# Fitting a nanobody to an ArnR1-like winged helix-turn-helix protein

The surface this nanobody covers runs from a helical face of the target across neighboring strands and their loops, mixing hydrophobic side chains with charges and exposed backbone. The target is an ArnR1-like winged helix-turn-helix domain-containing protein from unclassified Nitrososphaerota. All structures and binding effects described here come from computation, not experiment.

Target sequence: MSAAYGTNLMSSVMEGKTISRKVNFRCKHEILRDILGYVKEQPRIKTHIMHHCNLSYTMLSFYLQLCIGMGLLVWDLSNSGALRITESGHRLFQVLMMLKGGM

Starting nanobody (VHH, 121 residues): QVQLVESGGGLVQAGGSLRLSCAASGRTSGINAMGWFRQAPGKEREFVAVVYWIGGSTDYAHSVKGRFTISRDNAKNTVYLQMNSLKPEDTAVYYCAVQIILSAIEAKTYWGQGTQVTVSS

The predicted pose of the binder on its target:
């Protein structure tokens, strides 16, 4: 009904498509949290990060440059093409999760 | 345009120790990590150890954990691999690797020529 809703994810009558579209309007802190949260589970290759976090190629490039430059992620020598999280990345993720708690 | 020179290989009896070193030179800005891989005859090259430049964290292959220690020289682009309690199955050509950040979304690994380690029983 209302064109505002599609079905995917936990989409229900309420916000299936809106949730997907809100991912496109996430603020920088939310995107950073999503990236760090995904990579903290295990090393991830670029295309998996892009798809899991719903990033365009331009956004992927920007956020990887940010994360690597801030020392939150590093390239994984033992797993070619993958990125791994650093201790600083873990700490920032925990801070960002605390902020999400009020959201 | 990165050159890697490994040294310290040789022949040693089982139970013995060796220390490998690797110096990176040339265009070395943007190092992500340095580490060691090895390749025994008839086998594929395998990861041995890594040290990451940011934070200094290390990681090891399961087969060498507790016996090998990787370290780096804070003043130089040099890494060391201290190999203790060596076993004949550690016999291999050991290759140094350096991973250089090229862009926001790309890093490249450069390899040394290798140094032979032979552990006799």

Numbering is sequential along each chain and follows no antibody scheme. At the start, the binder's CDR3 lies against the target's helices, while CDR2 covers target Gly71, Val74, Asp76 and Arg84. CDR1 and CDR3 share target Trp75, and binder Ala33, Phe37, Val50 and Gln99 gather around target Leu77. Each variant is made from, and compared with, the best design so far, called the parent.

## 1. Ile105 to Pro

Ile105 in CDR3 rests against target Tyr57 and Ser61, and its backbone hydrogen-bonds to target Lys46. Proline here is predicted to impair binding. It instead meets target Leu64 and makes a backbone hydrogen bond to Trp75, against which binder Asn32 no longer packs. Proline's constrained ring probably reshapes the loop.

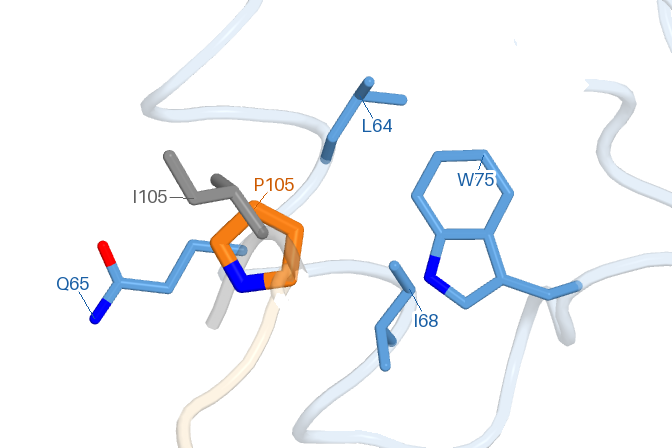
Ile105 to Pro, with the old binder laid onto the new pose: old side chain gray, new one orange, and target Leu64, Gln65, Ile68 and Trp75 blue. Throughout, dashed lines are the polar contacts of just the one model drawn; some don't hold up in repeat predictions, and the text doesn't count them.

## 2. Gly35 to Trp and Tyr52 to Phe

Gly35 in CDR1 only grazes target Leu77. Tyr52 in CDR2 lies against target Val74, Asp76 and Arg84, hydrogen-bonding to Asp76 and the Leu77 backbone. This variant ranks far lower and cannot be placed reliably on the target. Added bulk, the missing hydroxyl or both could be responsible.

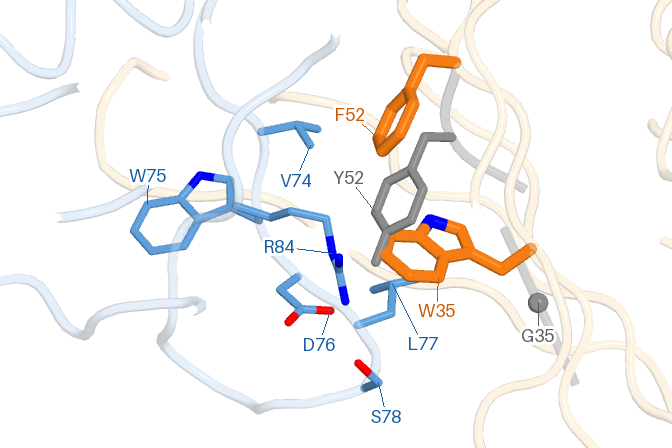
Gly35 to Trp and Tyr52 to Phe, with target Val74 through Ser78 and Arg84.

## 3. Gly35 to Asp and Glu106 to Arg

Both old residues make marginal contact, Gly35 with target Leu77 and CDR3's Glu106 with target Trp75. The predicted effect is strongly negative, and no dependable arrangement of the complex emerges. A carboxylate near leucine may be costly, but its effect cannot be separated from the charge reversal at 106.

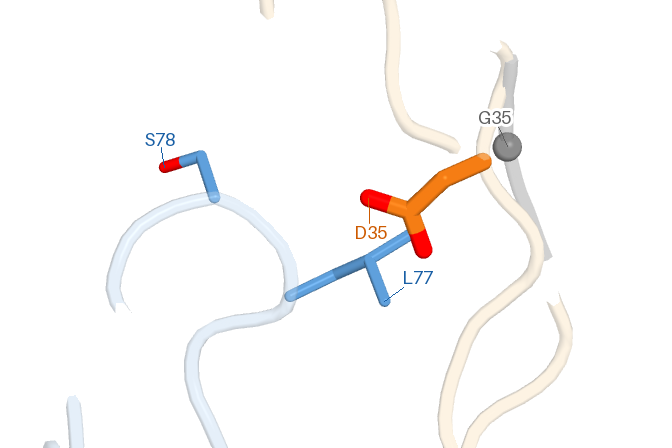
Gly35 to Asp near target Leu77 and Ser78, with the variant laid onto the parent's pose.

## 4. Ile54 to Val and Ala107 to Asn

Ile54 in CDR2 touches target Gly71, and Ala107 in CDR3 sits against target Trp75. Together, the replacements are predicted to improve binding, and this variant becomes the parent.

The smaller Val54 meets both Gly71 and Val74 of the target. Asn107 stays against Trp75 and adds a hydrogen bond to the backbone of target Ser80, while binder Ala33 eases away from Leu77. A closer hydrophobic fit and an amide paired with exposed backbone are both plausible gains, though neither is tested alone.

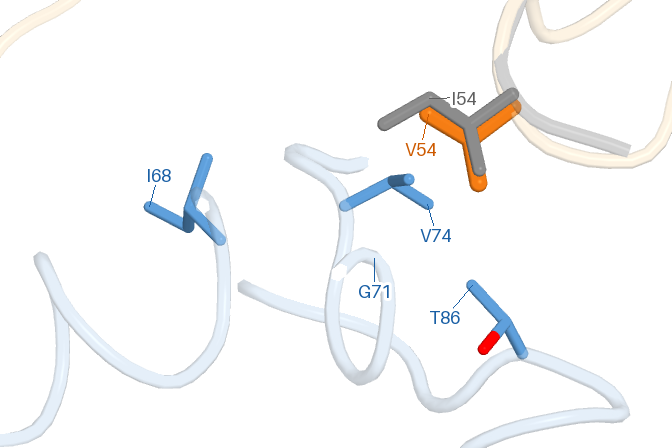
Ile54 to Val, with target Ile68, Gly71, Val74 and Thr86.

## 5. Ala33 to Asn

Ala33 in CDR1 now only brushes target Leu77. Asparagine makes this a much poorer predicted binder. Asn33 hydrogen-bonds to the backbone of target Trp75, but binder Asn107 loses its bond to Ser80. The larger polar group may shift the fit around Leu77 at a cost that a new hydrogen bond cannot repay.

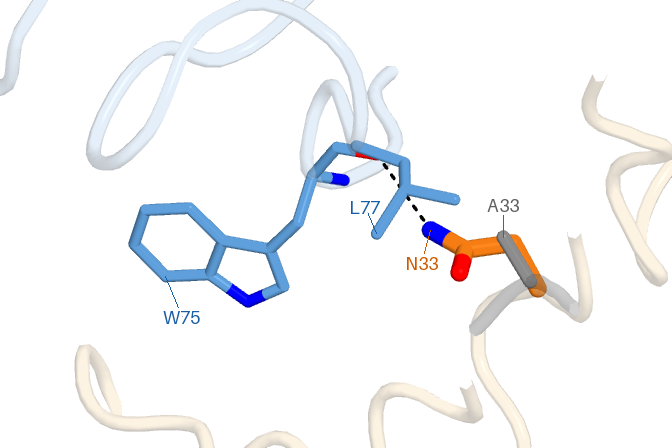
Ala33 to Asn beside target Trp75 and Leu77.

## 6. Val50 to Tyr and Glu106 to Asp

Val50 in CDR2 presses against target Leu77, while Glu106 skims target Trp75. The pair is predicted to destabilize the complex greatly, leaving its geometry uncertain. Tyrosine could crowd Leu77, although the shortened acid at 106 may also contribute.

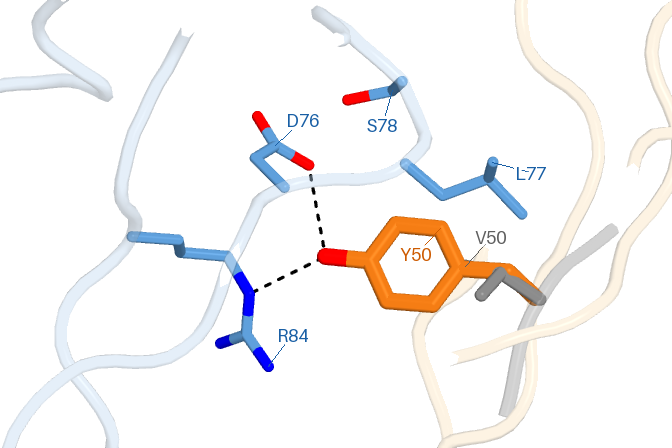
Val50 to Tyr, with target Asp76, Leu77, Ser78 and Arg84.

## 7. Tyr52 to Phe and Ile105 to Leu

In this parent, Tyr52 hydrogen-bonds to target Asp76, Arg84 and the Leu77 backbone, and Ile105 still engages target Lys46, Tyr57 and Ser61. The variant ranks far lower, with no trustworthy bound structure. Chemically similar residues need not be interchangeable, but this pair does not reveal which replacement does the harm.

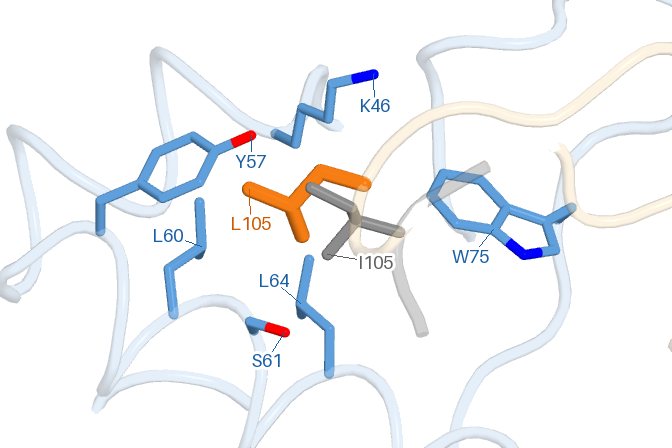
Ile105 to Leu among target Lys46, Tyr57, Leu60, Ser61, Leu64 and Trp75.

## 8. Asp59 to Phe and Thr109 to Val

Asp59 in CDR2 forms a salt bridge with target Arg84, and Thr109 in CDR3 lies at the fringe of target Leu77 and Ser80. These replacements are predicted to impair binding severely. Phe59 leans on Arg84, Val109 on Leu77, and binder Phe37 on target Ser78. The extra packing plausibly fails to make up for the lost charge pair, though Val109 may carry its own cost.

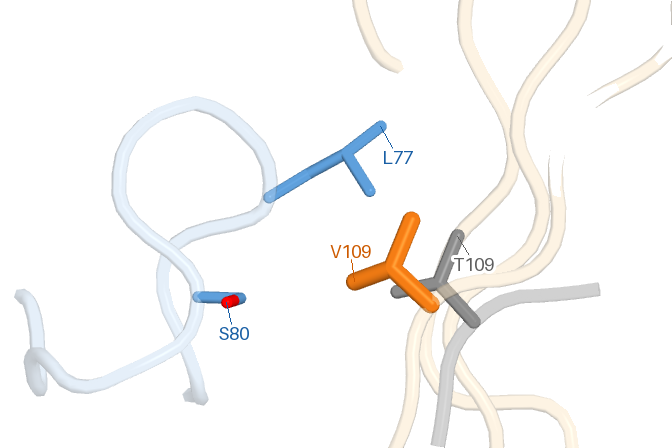
Thr109 to Val beside target Leu77 and Ser80.

## 9. Tyr52 to Phe

This single replacement removes only the hydroxyl from Tyr52, which touches target Val74 and bonds to Asp76, Arg84 and the Leu77 backbone. The predicted effect is large and negative, and the binder has no reliable placement. The hydroxyl therefore appears to anchor CDR2 among these polar groups. Its loss could be enough to explain variants 2 and 7, without clearing their other replacements.

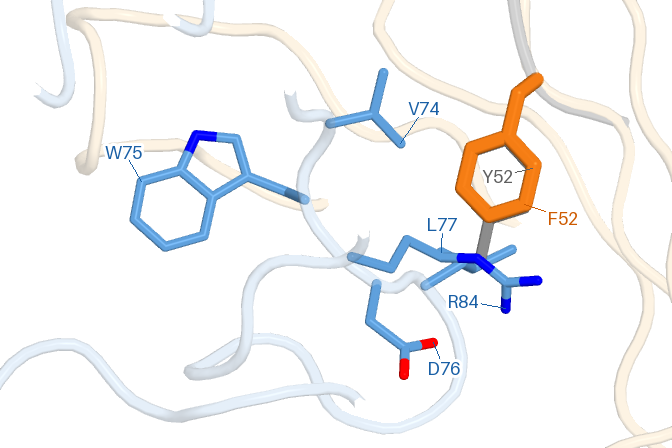
Tyr52 to Phe near target Val74 through Leu77 and Arg84, with the variant laid onto the parent's pose.

## 10. Ala104 to Gly

Ala104 in CDR3 rests on Gln65 in a target helix. Glycine is predicted to stabilize the complex, and it joins Val54 and Asn107 in the new parent.

Gly104 itself only grazes target Tyr57, and binder Gln99 gives up its packing against Trp75. However, binder Ile101 now reaches target Ile68, and Ile105 gains target Leu60 and Gln65. Glycine's small size and backbone freedom probably let the neighboring hydrophobic side chains settle against the helix.

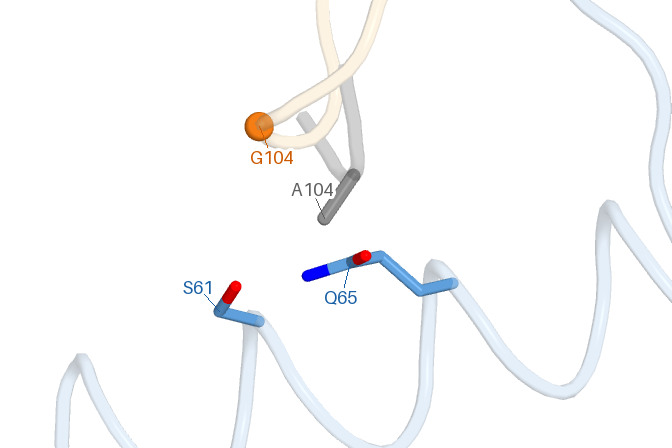
Ala104 to Gly, with target Ser61 and Gln65.

## 11. Ile105 to Arg

Ile105 now nestles among target Lys46, Tyr57, Leu60, Ser61, Leu64 and Gln65, keeping its backbone bond to Lys46. With arginine, the design ranks far lower and its binding position is unresolved. A long, positive side chain is probably ill suited to a largely hydrophobic site bordered by lysine.

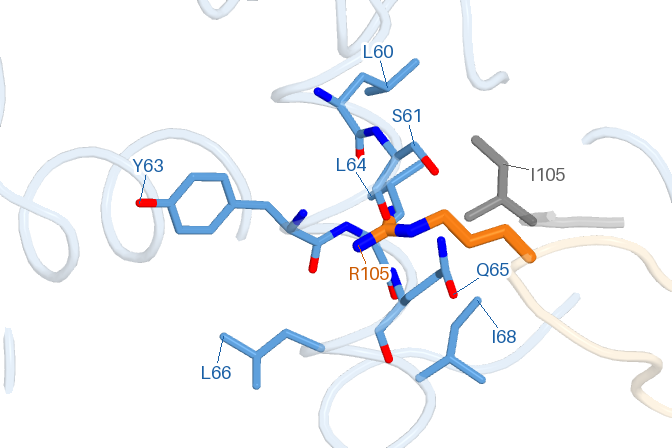
Ile105 to Arg near target Leu60, Ser61, Leu64, Gln65 and Ile68, with the variant laid onto the parent's pose.

## 12. Gly104 to Ala and Asn107 to Thr

Gly104 lightly touches target Tyr57, while Asn107 contacts target Trp75 and bonds to the Ser80 backbone. The result is a poorer predicted binder.

Ala104 returns to Gln65, and Thr107 keeps Trp75 but lacks the hydrogen bond. Binder Ala33 regains Leu77, while Val54, Ile101 and Ile105 lose target Val74, Ile68 and Leu60, respectively. Undoing variant 10 likely explains at least part of the decline, and threonine's share is unknown.

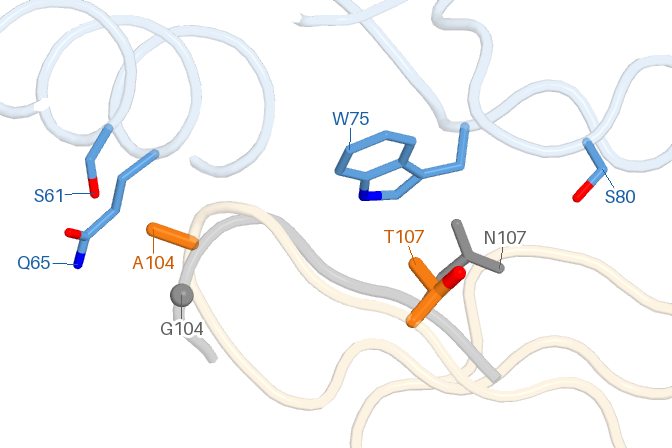
Gly104 to Ala and Asn107 to Thr, with target Ser61, Gln65, Trp75 and Ser80.

## 13. Ile101 to Trp

Ile101 in CDR3 makes a hydrophobic contact with target Ile68. The tryptophan variant ranks lower. Its ring covers target Ile68 and Gly69, and binder Gln99 regains Trp75, but Ile105 loses Leu60 and Asn107 loses its bond to Ser80. Accommodating the ring seems to disturb the rest of CDR3.

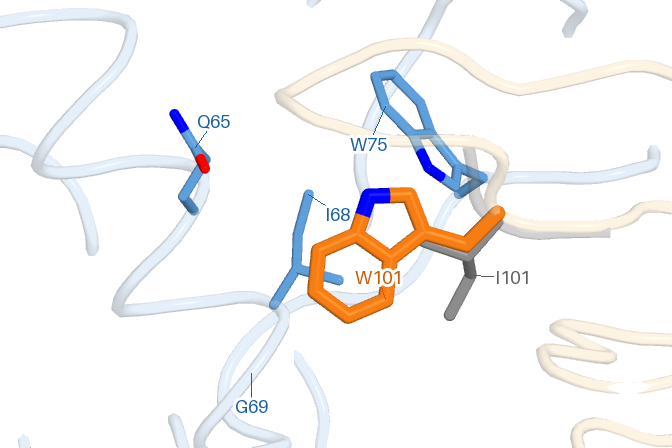
Ile101 to Trp, with target Gln65, Ile68, Gly69 and Trp75.

## 14. Gly35 to Arg and Asn107 to Tyr

Gly35 sits just within reach of target Leu77, and Asn107 links target Trp75 and Ser80. The predicted effect is sharply negative, with no credible docking geometry. Either larger side chain could obstruct the target loop. Every replacement of Gly35 so far has come with another change, so a need for glycine is only suggested.

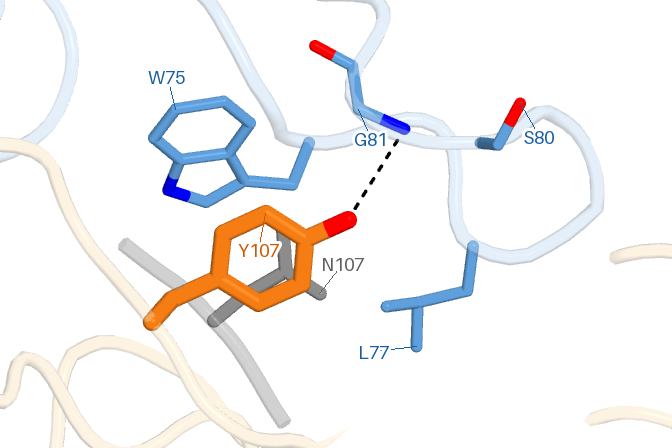
Asn107 to Tyr, with target Trp75, Leu77, Ser80 and Gly81.

## 15. Asn32 to His

Asn32 in CDR1 lies against target Trp75 and hydrogen-bonds to its backbone. Histidine is predicted to destabilize the complex. It keeps both interactions and adds target Val74. Meanwhile, binder Tyr52 gains a bond to the Trp75 backbone but loses its bond to Asp76 and its packing against Asp76 and Arg84. The cost is probably indirect, through displacement of Tyr52.

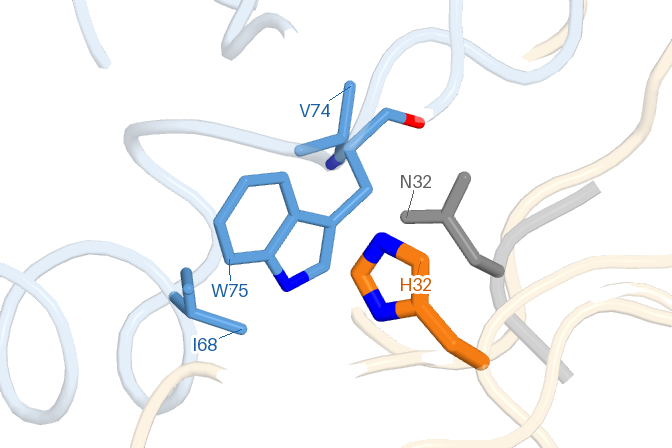
Asn32 to His beside target Ile68, Val74 and Trp75.

## 16. Tyr52 to Thr

The parent's Tyr52 spans target Val74, Asp76 and Arg84, bonding to Asp76 and the Leu77 backbone. Threonine is predicted to impair binding greatly. It merely brushes Val74. Binder Asn32 loses its bond to Trp75, Phe47 leaves Ser78 and Val54 leaves Gly71, although Phe37 and Gln99 gain packing. A hydroxyl apparently needs tyrosine's reach to serve here.

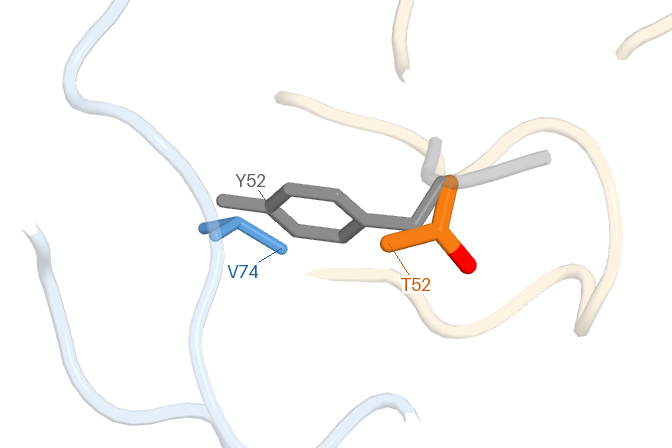
Tyr52 to Thr near target Val74, with the old binder laid onto the new pose.

## 17. Ala33 to Asp and Tyr52 to Phe

Ala33 is in faint contact with target Leu77, and Tyr52 bonds to that residue's backbone and to Asp76. This variant is a far poorer predicted binder.

Asp33 only skims target Trp75 and Leu77, and Phe52 retains just Val74. Binder Asn32 and Phe47 lose their hold on Trp75 and Ser78, while Phe37, Ala97 and Gln99 pick up contacts. The missing hydroxyl could suffice as an explanation, so the effect of aspartate remains unclear.

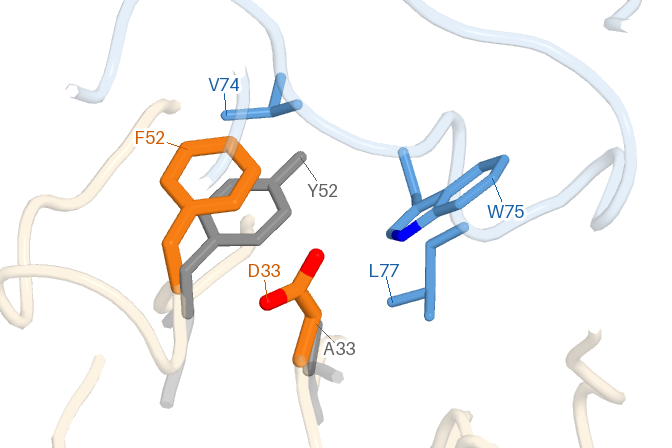
Ala33 to Asp and Tyr52 to Phe near target Val74, Trp75 and Leu77, with the old binder laid onto the new pose.

## What this target wants from a binder

The best design is variant 10, which carries Ile54 to Val, Ala104 to Gly and Ala107 to Asn. It is a better predicted binder than the starting nanobody, and its interface is modelled with confidence.

Final sequence: QVQLVESGGGLVQAGGSLRLSCAASGRTSGINAMGWFRQAPGKEREFVAVVYWVGGSTDYAHSVKGRFTISRDNAKNTVYLQMNSLKPEDTAVYYCAVQIILSGIENKTYWGQGTQVTVSS

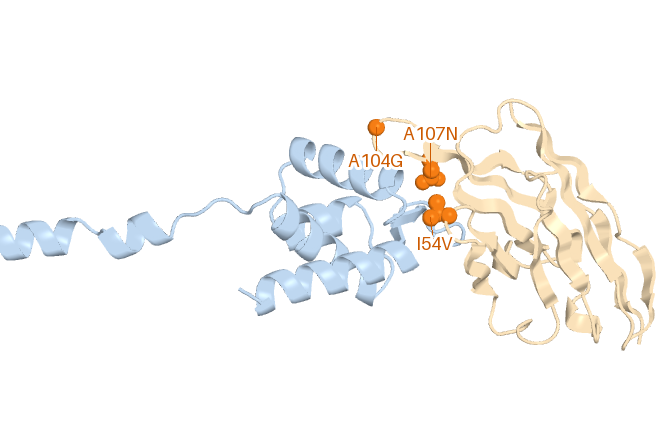
The whole final complex, with the target pale blue, the binder pale orange and side chains that differ from the start as orange spheres.

The predictions most clearly favor tyrosine at binder position 52, combining a ring for packing with a hydroxyl that reaches target Asp76 and the Leu77 backbone. Nearby, they favor Asn32 against target Trp75 and, less conclusively, Asp59 opposite target Arg84.

On the helical face, they favor aliphatic side chains at binder Ile101 and Ile105, with a flexible Gly104 between them. Binder Glu106 forms a salt bridge with target Lys46 in the final model, though it is never replaced alone. Val54 and Asn107 are favored as a pair, offering compact packing against target Gly71 and Val74 and a hydrogen bond to the Ser80 backbone.

Around target Leu77, the favored binder surface is small or hydrophobic: Ala33, Gly35, Phe37 and Val50. Added bulk or charge there looks risky, although only Ala33 to Asn is tested in isolation. The predictions also disfavor phenylalanine or threonine at 52, proline or arginine at 105, and rings at 32 or 101 that gain a local contact while their neighbors lose established ones.